# Designing a minibinder against HypA

The target was the hydrogenase maturation factor HypA from a candidate division Zixibacteria bacterium, in a sequence that may represent one domain of the protein. HypA proteins help deliver nickel to hydrogenases.

Target sequence: MCGEIMHELALAESIFHIVEKEMTKYPGSKALKVAIKLGALHEIVPDALQFGFDTMTANTSLAGVQLDIERIPIKGRCRNCGHEIVIEDFVFICPDCFSSDIEMTQGDALEITHLEIE

The binder was a 92-residue minibinder. Starting sequence: NHHQKIILNMPPTMDEEAIKELEKLSDEELLELAKEVLKEILKRYKKGEENYEYYIYLYIFLYIFMIIRKRRRKRRRKQNKNKKKKKKIKIQ

Predicted structure:
């Protein structure tokens, strides 16, 4: 239970360090927004990630920066019938043919897409 | 779901008096404390020293998170009421 929040905190720290390093390339600029894509397969609690990031940025050069989280849903393709399925409840079964042979095509993204600076 | 399961597993050894003292702090004071606690968590995590003190700091951080989350829910309810009034004025 306690150990699960470390996933969010470790991710927040990674984002913080990446942004901090990138901003050294733009002296005198201030980061306004950090946009990320977060695949649902990672099982990250957005409120916890946001709190961890806000805690890390407080009283630093990144104070006030907005973390913008885009959730990327889990998608797969059934190898038995070829249909595309959206997986919302971690049930990896084709709703059309009930096969468990699913090729995951989306949901593992974890990336910073851009920064907005002034 | 996962979020509800985490909340229900509060540690039984935490002192209720200590919890009440945390709840007296302002959001700014809680954030400052959370920052100091987070430094201790990350320091021990990176060294692989997941001992008793590490878990104490984790529990403190989680309590601060829960306090601030509850206060944000209360403020959001008031803001929604105020936003409803402002929308009325803008439609006029």
């Amino acid at each position: 239970m306690c150990g699960e929040i470390m996933h969010e905190l470790a991710l927040a720290e990674s984002i913080f360090h990446i942004v901090e390093k990138e901003m050294t390339k733009y002296p005198g600029s201030k980061a306004l927004k950090v946009a990320i894509k977060l695949g649902a397969l990672h099982e990250i609690v957005p409120d916890a990630l946001q709190f961890g990031f806000d805690t890390m940025t407080a009283n630093t050069s990144l104070a006030g920066v907005q973390l913008d989280i885009e959730r990327i849903p889990i998608k797969g393709r059934c190898r038995n019938c070829g249909h595309e399925i959206v997986i919302e409840d971690f049930v990896f079964i084709c709703p059309d043919c009930f096969s468990s042979d699913i090729e995951m095509t989306q949901g593992d993204a974890l990336e910073i897409t851009h920064l907005e600076i002034e | 779901n996962h979020h509800q399961k985490i909340i229900l597993n509060m540690p039984p050894t935490m002192d209720e008096e200590a919890i009440k003292e945390l709840e007296k702090l302002s959001d700014e004071e809680l954030l400052e404390l959370a920052k100091e606690v987070l430094k201790e968590i990350l320091k021990r995590y990176k060294k692989g020293e997941e001992n008793y003190e590490y878990y104490i700091y984790l529990y403190i951080f989680l309590y601060i998170f829960m306090i601030i989350r509850k206060r944000r829910r209360k403020r959001r309810r008031k803001q929604n009421k105020n936003k409803k009034k402002k929308k009325k004025i803008k439609i006029q």

The site was a helical surface of the target, with hydrophobic Ile5, Met6, Leu9, Phe51 and Met56 alongside acidic Glu13, Asp47 and Asp54. The binder's third and fourth helices lay against it. All structures and binding outcomes here came from a model, and none was measured. Each design was compared with its parent, the best design up to that point.

## Design 1: Ile68→Val

Binder Ile68, in the fourth helix, packed against target Phe51. Replacing it with valine was predicted to strengthen binding, and this design became the parent.

Valine kept the Phe51 contact with one carbon fewer, so it may have fitted the ring more comfortably. A distant salt bridge also appeared between binder Lys84 and target Glu118, though its contribution was unclear.

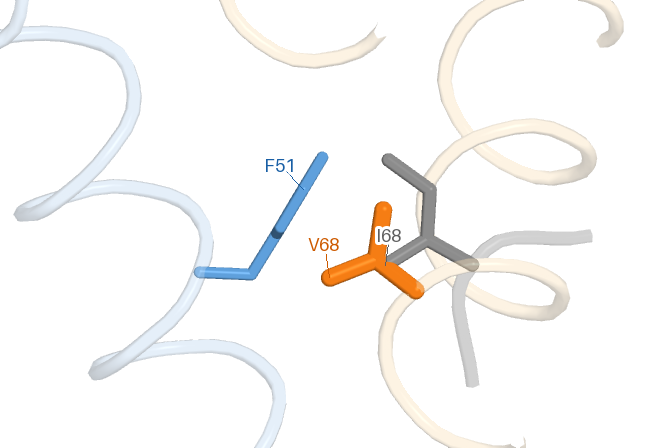
Ile68→Val beside Phe51, with the old side chain gray, the new one orange and target residues blue. Only one of the repeated predictions is pictured each time, with dashes for its possible hydrogen bonds; only those that persist from model to model count as bonds in the text.

## Design 2: Leu8→Met, Ala34→Gln and Phe65→Ser

Binder Leu8 had no steady target contact, Ala34 touched target Phe51, and Phe65 lay against Asp47, Ala48 and Phe51. With all three replaced, predicted affinity decreased sharply, and the parent was kept.

The model could not place the binder confidently. Serine removed a broad aromatic surface and glutamine may have crowded Phe51, but neither effect was isolated.

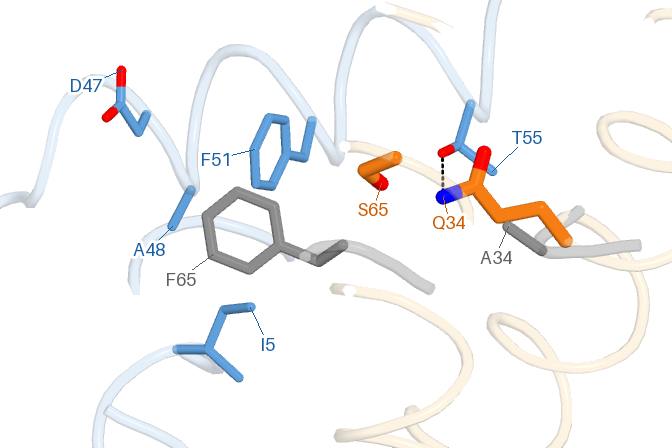
Phe65→Ser and Ala34→Gln with target Ile5, Asp47, Ala48, Phe51 and Thr55.

## Design 3: Tyr59→Ala

Binder Tyr59, in the fourth helix, rested on target Cys2. Predicted binding was much weaker with alanine, which was not retained.

No reliable pose emerged. The Cys2 contact alone hardly explained so large an effect, so the ring may also have supported the binder's fold.

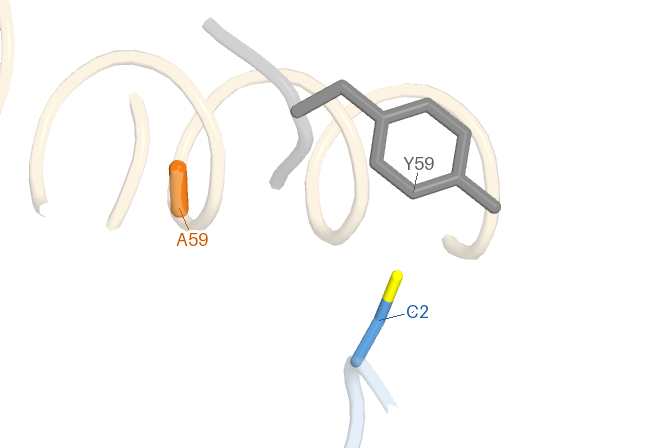
Tyr59→Ala near target Cys2, with the variant overlaid on the parent's pose.

## Design 4: Arg69→Tyr

In the parent, binder Arg69 packed against target Asp47. Tyrosine was predicted to diminish binding and was discarded.

The ring still touched Asp47, but it offered no positive charge to complement the carboxylate, a plausible reason for the decline. The salt bridge from binder Lys84 to target Glu118 also disappeared.

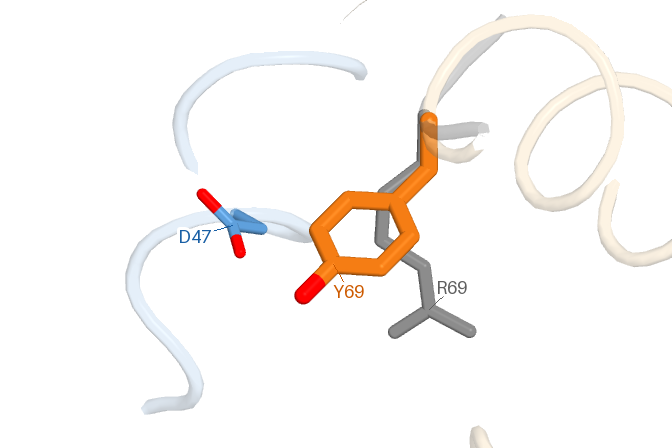
Arg69→Tyr beside target Asp47.

## Design 5: Phe61→Tyr

Binder Phe61, in the fourth helix, contacted target Ile5, Leu9 and Phe51. With tyrosine there, predicted affinity increased, and the replacement was carried forward.

Tyrosine covered the same hydrophobic patch. Its hydroxyl made no evident hydrogen bond to the target, so the contacts left the gain unexplained.

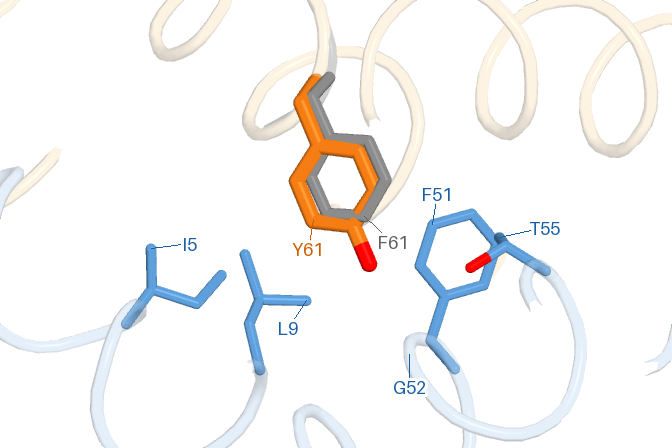
Phe61→Tyr among target Ile5, Leu9, Phe51, Gly52 and Thr55.

## Design 6: Leu31→Ile, Ala34→Gly and Leu38→Ala

These positions lined the binder's third helix. Leu31 touched target Phe51, Asp54, Thr55 and Ala58, Ala34 touched Phe51, and Leu38 touched Leu9, Thr55 and Met56. Together the replacements were predicted to boost binding, giving a new parent.

Ile31 kept Phe51 and Asp54, Gly34 only grazed Thr55, and Ala38 kept Leu9. Farther along, binder Ile41 gained contact with Leu9, and Leu42 with Leu9 and Glu13. Less bulk perhaps let the helix settle closer, although no single replacement could be credited.

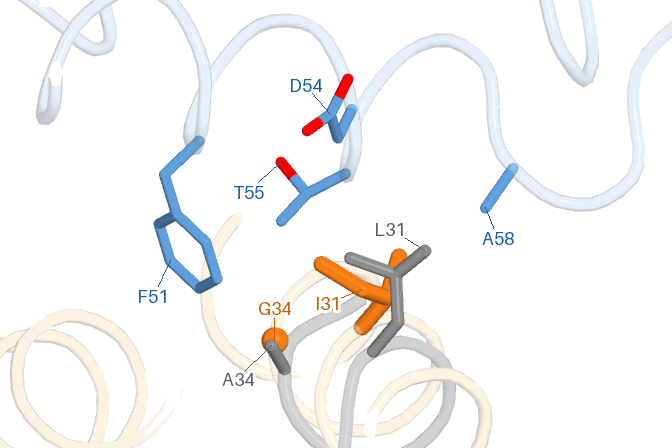
Leu31→Ile and Ala34→Gly with target Phe51, Asp54, Thr55 and Ala58.

## Design 7: Leu42→Met

Binder Leu42 lay against target Leu9 and Glu13. Methionine left predicted binding essentially unchanged, so leucine stayed.

Met42 held on to Leu9 but not Glu13. A hydrophobic side chain of similar size reaching Leu9 appeared sufficient.

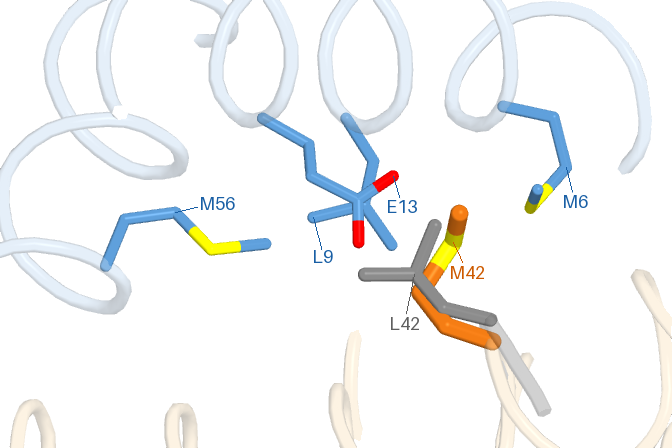
Leu42→Met with target Met6, Leu9, Glu13 and Met56.

## Design 8: Leu42→Met, Tyr54→Phe and Ile64→Leu

Binder Leu42 contacted target Leu9 and Glu13, Tyr54 brushed Met6, and Ile64 packed against Phe51. Predicted affinity was about the same after these replacements, and the parent remained.

Met42 kept both partners, Phe54 packed on Met6, and binder Leu58 reached Ile5, while Leu64 nearly lost Phe51. Small gains and losses may have cancelled, or each conservative swap may have mattered little.

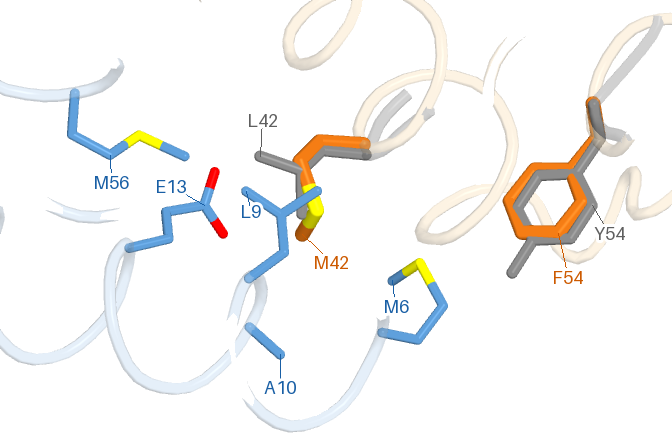
Leu42→Met and Tyr54→Phe with target Met6, Leu9, Ala10, Glu13 and Met56.

## Design 9: Val68→Gly

Binder Val68 sat against target Phe51. Glycine was predicted to weaken binding greatly, and valine was retained.

The binder no longer had a confident placement. Glycine removed the side chain that covered Phe51 and probably loosened the helix. Since valine had outperformed isoleucine, this position seemed to need a compact hydrophobic group, with a limit to useful trimming.

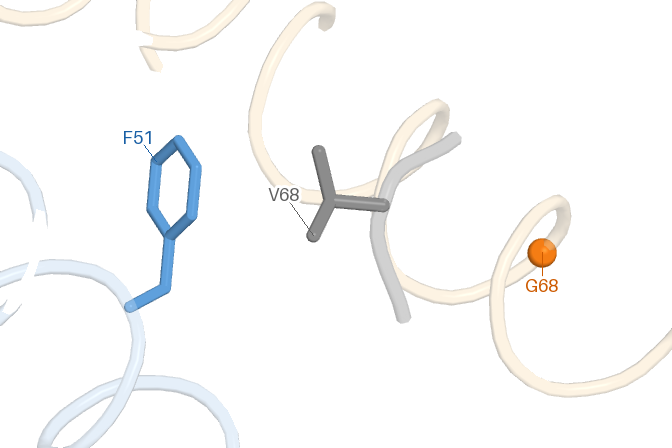
Val68→Gly near target Phe51, with the variant overlaid on the parent's pose.

## Design 10: Leu58→Tyr, Arg72→Leu and Lys84→Leu

Binder Leu58 touched target Cys2 and Met6, Arg72 formed a salt bridge with Asp54, and Lys84 grazed Glu118. Predicted binding was far weaker for this combination, which was dropped.

Tyr58 hydrogen-bonded to the Cys2 backbone and packed on Ile5 and Met6. Leu72 had no steady partner, and Leu84 still only grazed Glu118. Binder Tyr59 lost Cys2, and Lys35 lost its hydrogen bond to the Thr55 backbone. The missing salt bridge and the bulkier ring were both plausible causes.

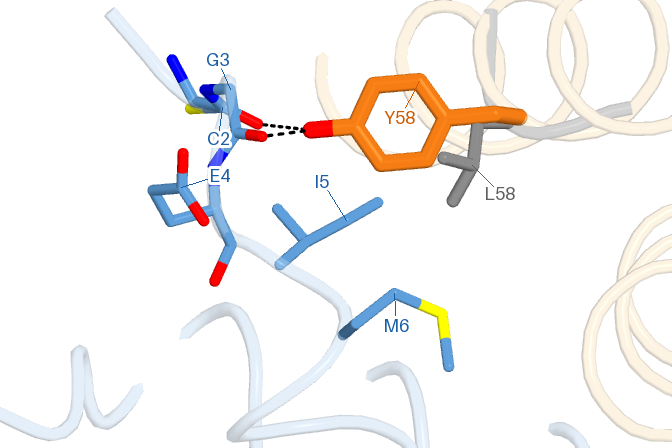
Leu58→Tyr with target Cys2, Gly3, Glu4, Ile5 and Met6.

## Design 11: Glu28→Asp

Binder Glu28, in the third helix, made no lasting contact with the target. Aspartate had little effect on predicted affinity and was not adopted.

It too stayed clear of the target, and keeping the charge outside the interface presumably disturbed little, although binder Leu58 lost contact with target Met6.

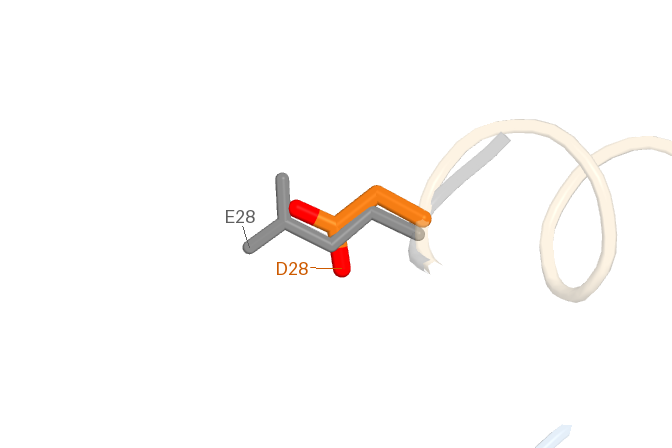
Glu28→Asp, with no target residue near enough to be drawn.

## Design 12: His2→Arg, Met10→Val and Leu62→Glu

Binder His2 and Met10 had no steady target partners, while Leu62 lightly touched target Ile5. The replacements were predicted to diminish binding severely, so the parent stood.

Arg2 and Val10 remained out of contact, and Glu62 packed against Ile5. The pose shifted, costing binder Lys35 its contact with Ala58 and its hydrogen bonds to the Thr55 and Met56 backbone. A carboxylate against a hydrophobic surface was the likeliest cause, though it was not tested alone.

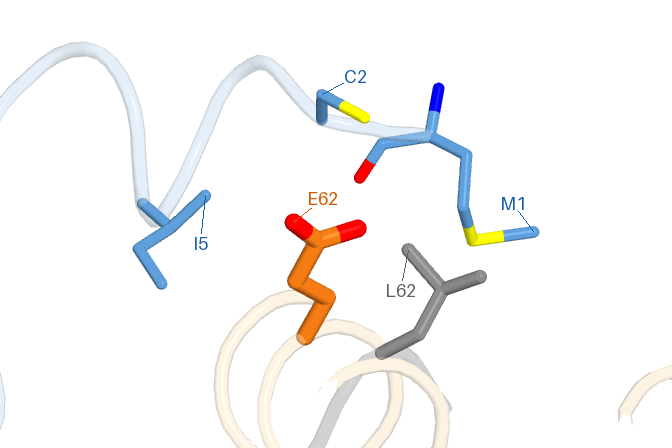
Leu62→Glu with target Met1, Cys2 and Ile5, the parent overlaid on the variant's pose.

## Design 13: Lys87→Leu

Binder Lys87, in a strand near the C-terminus, packed on target Ile117 and shared a backbone hydrogen bond with it. Predicted affinity decreased steeply with leucine, and lysine stayed.

Leu87 made no steady contact. Binder Arg73 also lost its salt bridge to target Asp47, and Leu58 lost Met6. Leucine can form the same backbone bonds as lysine, so the effect was probably indirect, perhaps through lost charge near the target's acidic strand.

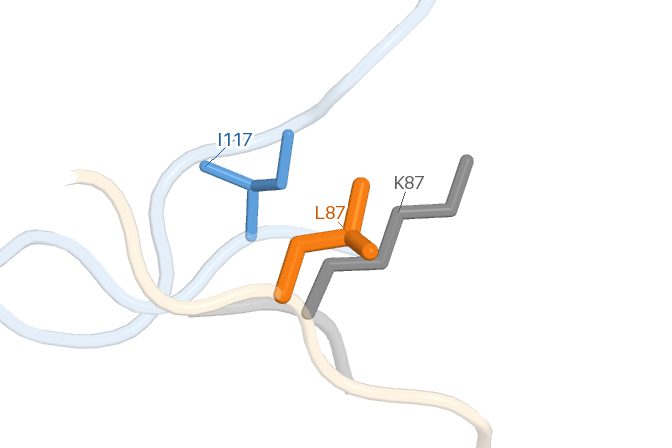
Lys87→Leu with target Ile117.

## Design 14: Gly34→Asp

Binder Gly34 made only glancing contact with target Thr55. Aspartate was predicted to weaken binding by a wide margin and was set aside.

Asp34 packed on Phe51 and Thr55 and hydrogen-bonded to Thr55. However, binder Ile31 lost Asp54, Lys35 stopped packing on Thr55, and Arg69 lost Asp47. The new hydrogen bond probably could not pay for crowding a charge against Phe51, where alanine and glycine had both fitted.

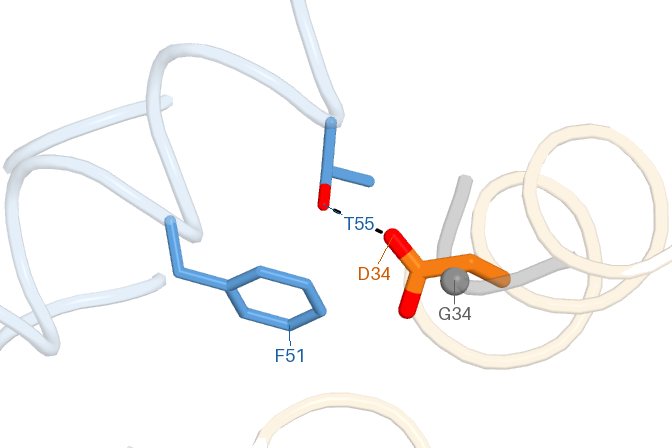
Gly34→Asp beside target Phe51 and Thr55.

## Design 15: Tyr61→Phe

Binder Tyr61 covered target Ile5, Leu9 and Phe51. Restoring phenylalanine left predicted binding about level, and tyrosine was kept.

Phe61 retained these contacts and added Thr55. The advantage of tyrosine in Design 5 thus did not recur after the third helix had changed, suggesting that the ring mattered more consistently than the hydroxyl.

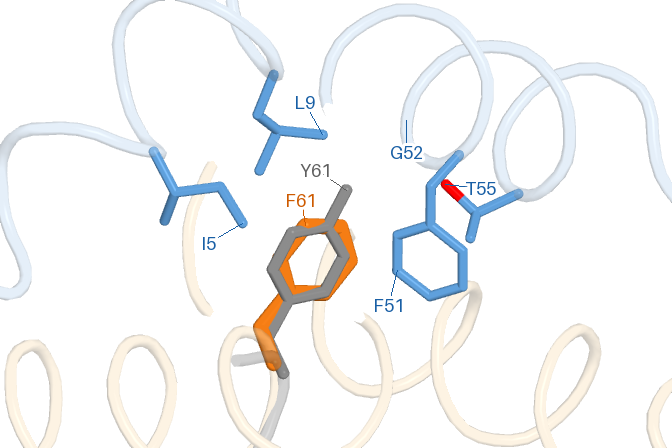
Tyr61→Phe among target Ile5, Leu9, Phe51, Gly52 and Thr55.

## Design 16: Lys88→Glu

Binder Lys88, in the strand, lay against target His114. Predicted affinity hardly moved with glutamate, and the parent was unchanged.

Glu88 had no steady partner, so the His114 contact seemed dispensable. Neighboring side chains in a strand point to opposite faces, which may explain why this position was more tolerant than position 87.

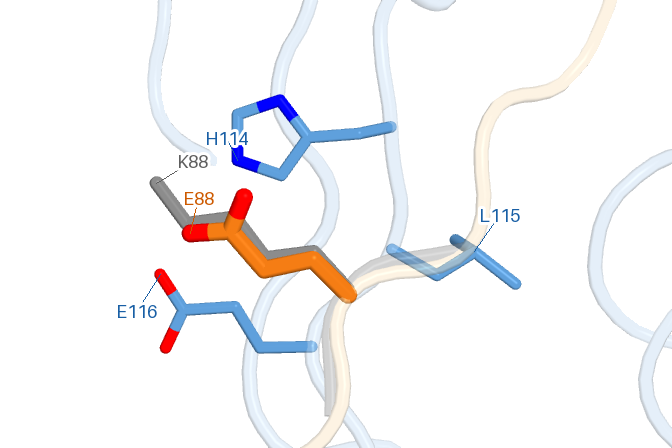
Lys88→Glu with target His114, Leu115 and Glu116.

## Design 17: Tyr59→Arg, Ile64→Val and Ile89→Glu

Binder Tyr59 touched target Cys2, and Ile64 touched Phe51. Ile89 packed on Tyr26 and Ile117 and formed a backbone hydrogen bond with Leu115. Predicted binding was much weaker after these replacements, and none was kept.

Val64 still reached Phe51, but Arg59 and Glu89 had no steady contacts. Design 3 had already shown position 59 to be sensitive, and a charge at 89 probably suited its hydrophobic surroundings poorly. Their shares could not be separated.

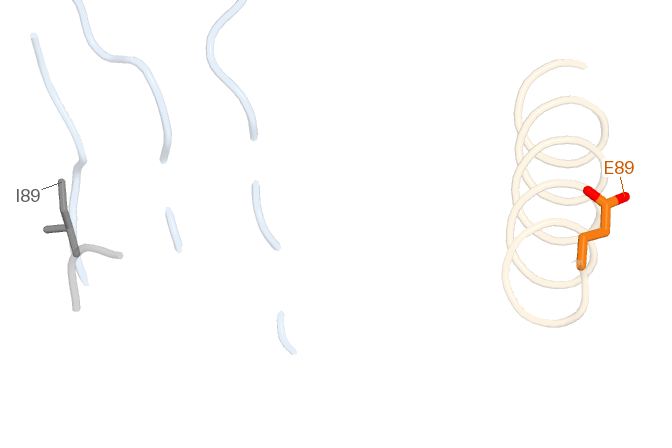
Ile89→Glu, with the parent overlaid on the variant's pose.

## The final design

Design 6 was the best overall, carrying Leu31→Ile, Ala34→Gly, Leu38→Ala, Phe61→Tyr and Ile68→Val. Its predicted binding was far stronger than that of the starting design, and its interface was modelled with confidence.

Final sequence: NHHQKIILNMPPTMDEEAIKELEKLSDEELIELGKEVAKEILKRYKKGEENYEYYIYLYIYLYIFMIVRKRRRKRRRKQNKNKKKKKKIKIQ

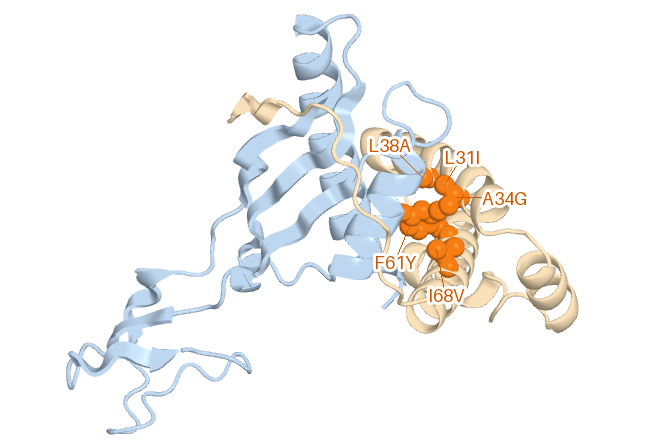
The final complex, with the target pale blue, the binder pale orange and side chains differing from the start as orange spheres.

## What this target wants from a binder

The predictions favored hydrophobic coverage of target Ile5, Leu9 and Phe51. In the binder's fourth helix, this meant an aromatic ring at 61, compact valine at 68 and tyrosine at 59 beside target Cys2, with support from Leu58, Ile64 and Phe65. In the third helix, they favored Ile31 combined with small residues at 34 and 38, and either leucine or methionine at 42.

Around this core, the preferred model paired binder Lys46 with target Glu13, Arg72 with Asp54 and Arg73 with Asp47. Arginine was favored over tyrosine at 69, and Lys35 hydrogen-bonded to the backbone of target Thr55, Met56 and Ala58. The binder's strand paired with target Leu115 and Ile117, using Lys87 and hydrophobic Ile89, while binder positions 28 and 88 tolerated the replacements tried.

The predictions argued against glycine at 68, alanine at 59, leucine at 87 and aspartate at 34. Less certainly, because other replacements came with them, they disfavored glutamate at 62 or 89 and the loss of Phe65 or Arg72. A new hydrogen bond was no guarantee of stronger predicted binding when the surrounding packing suffered.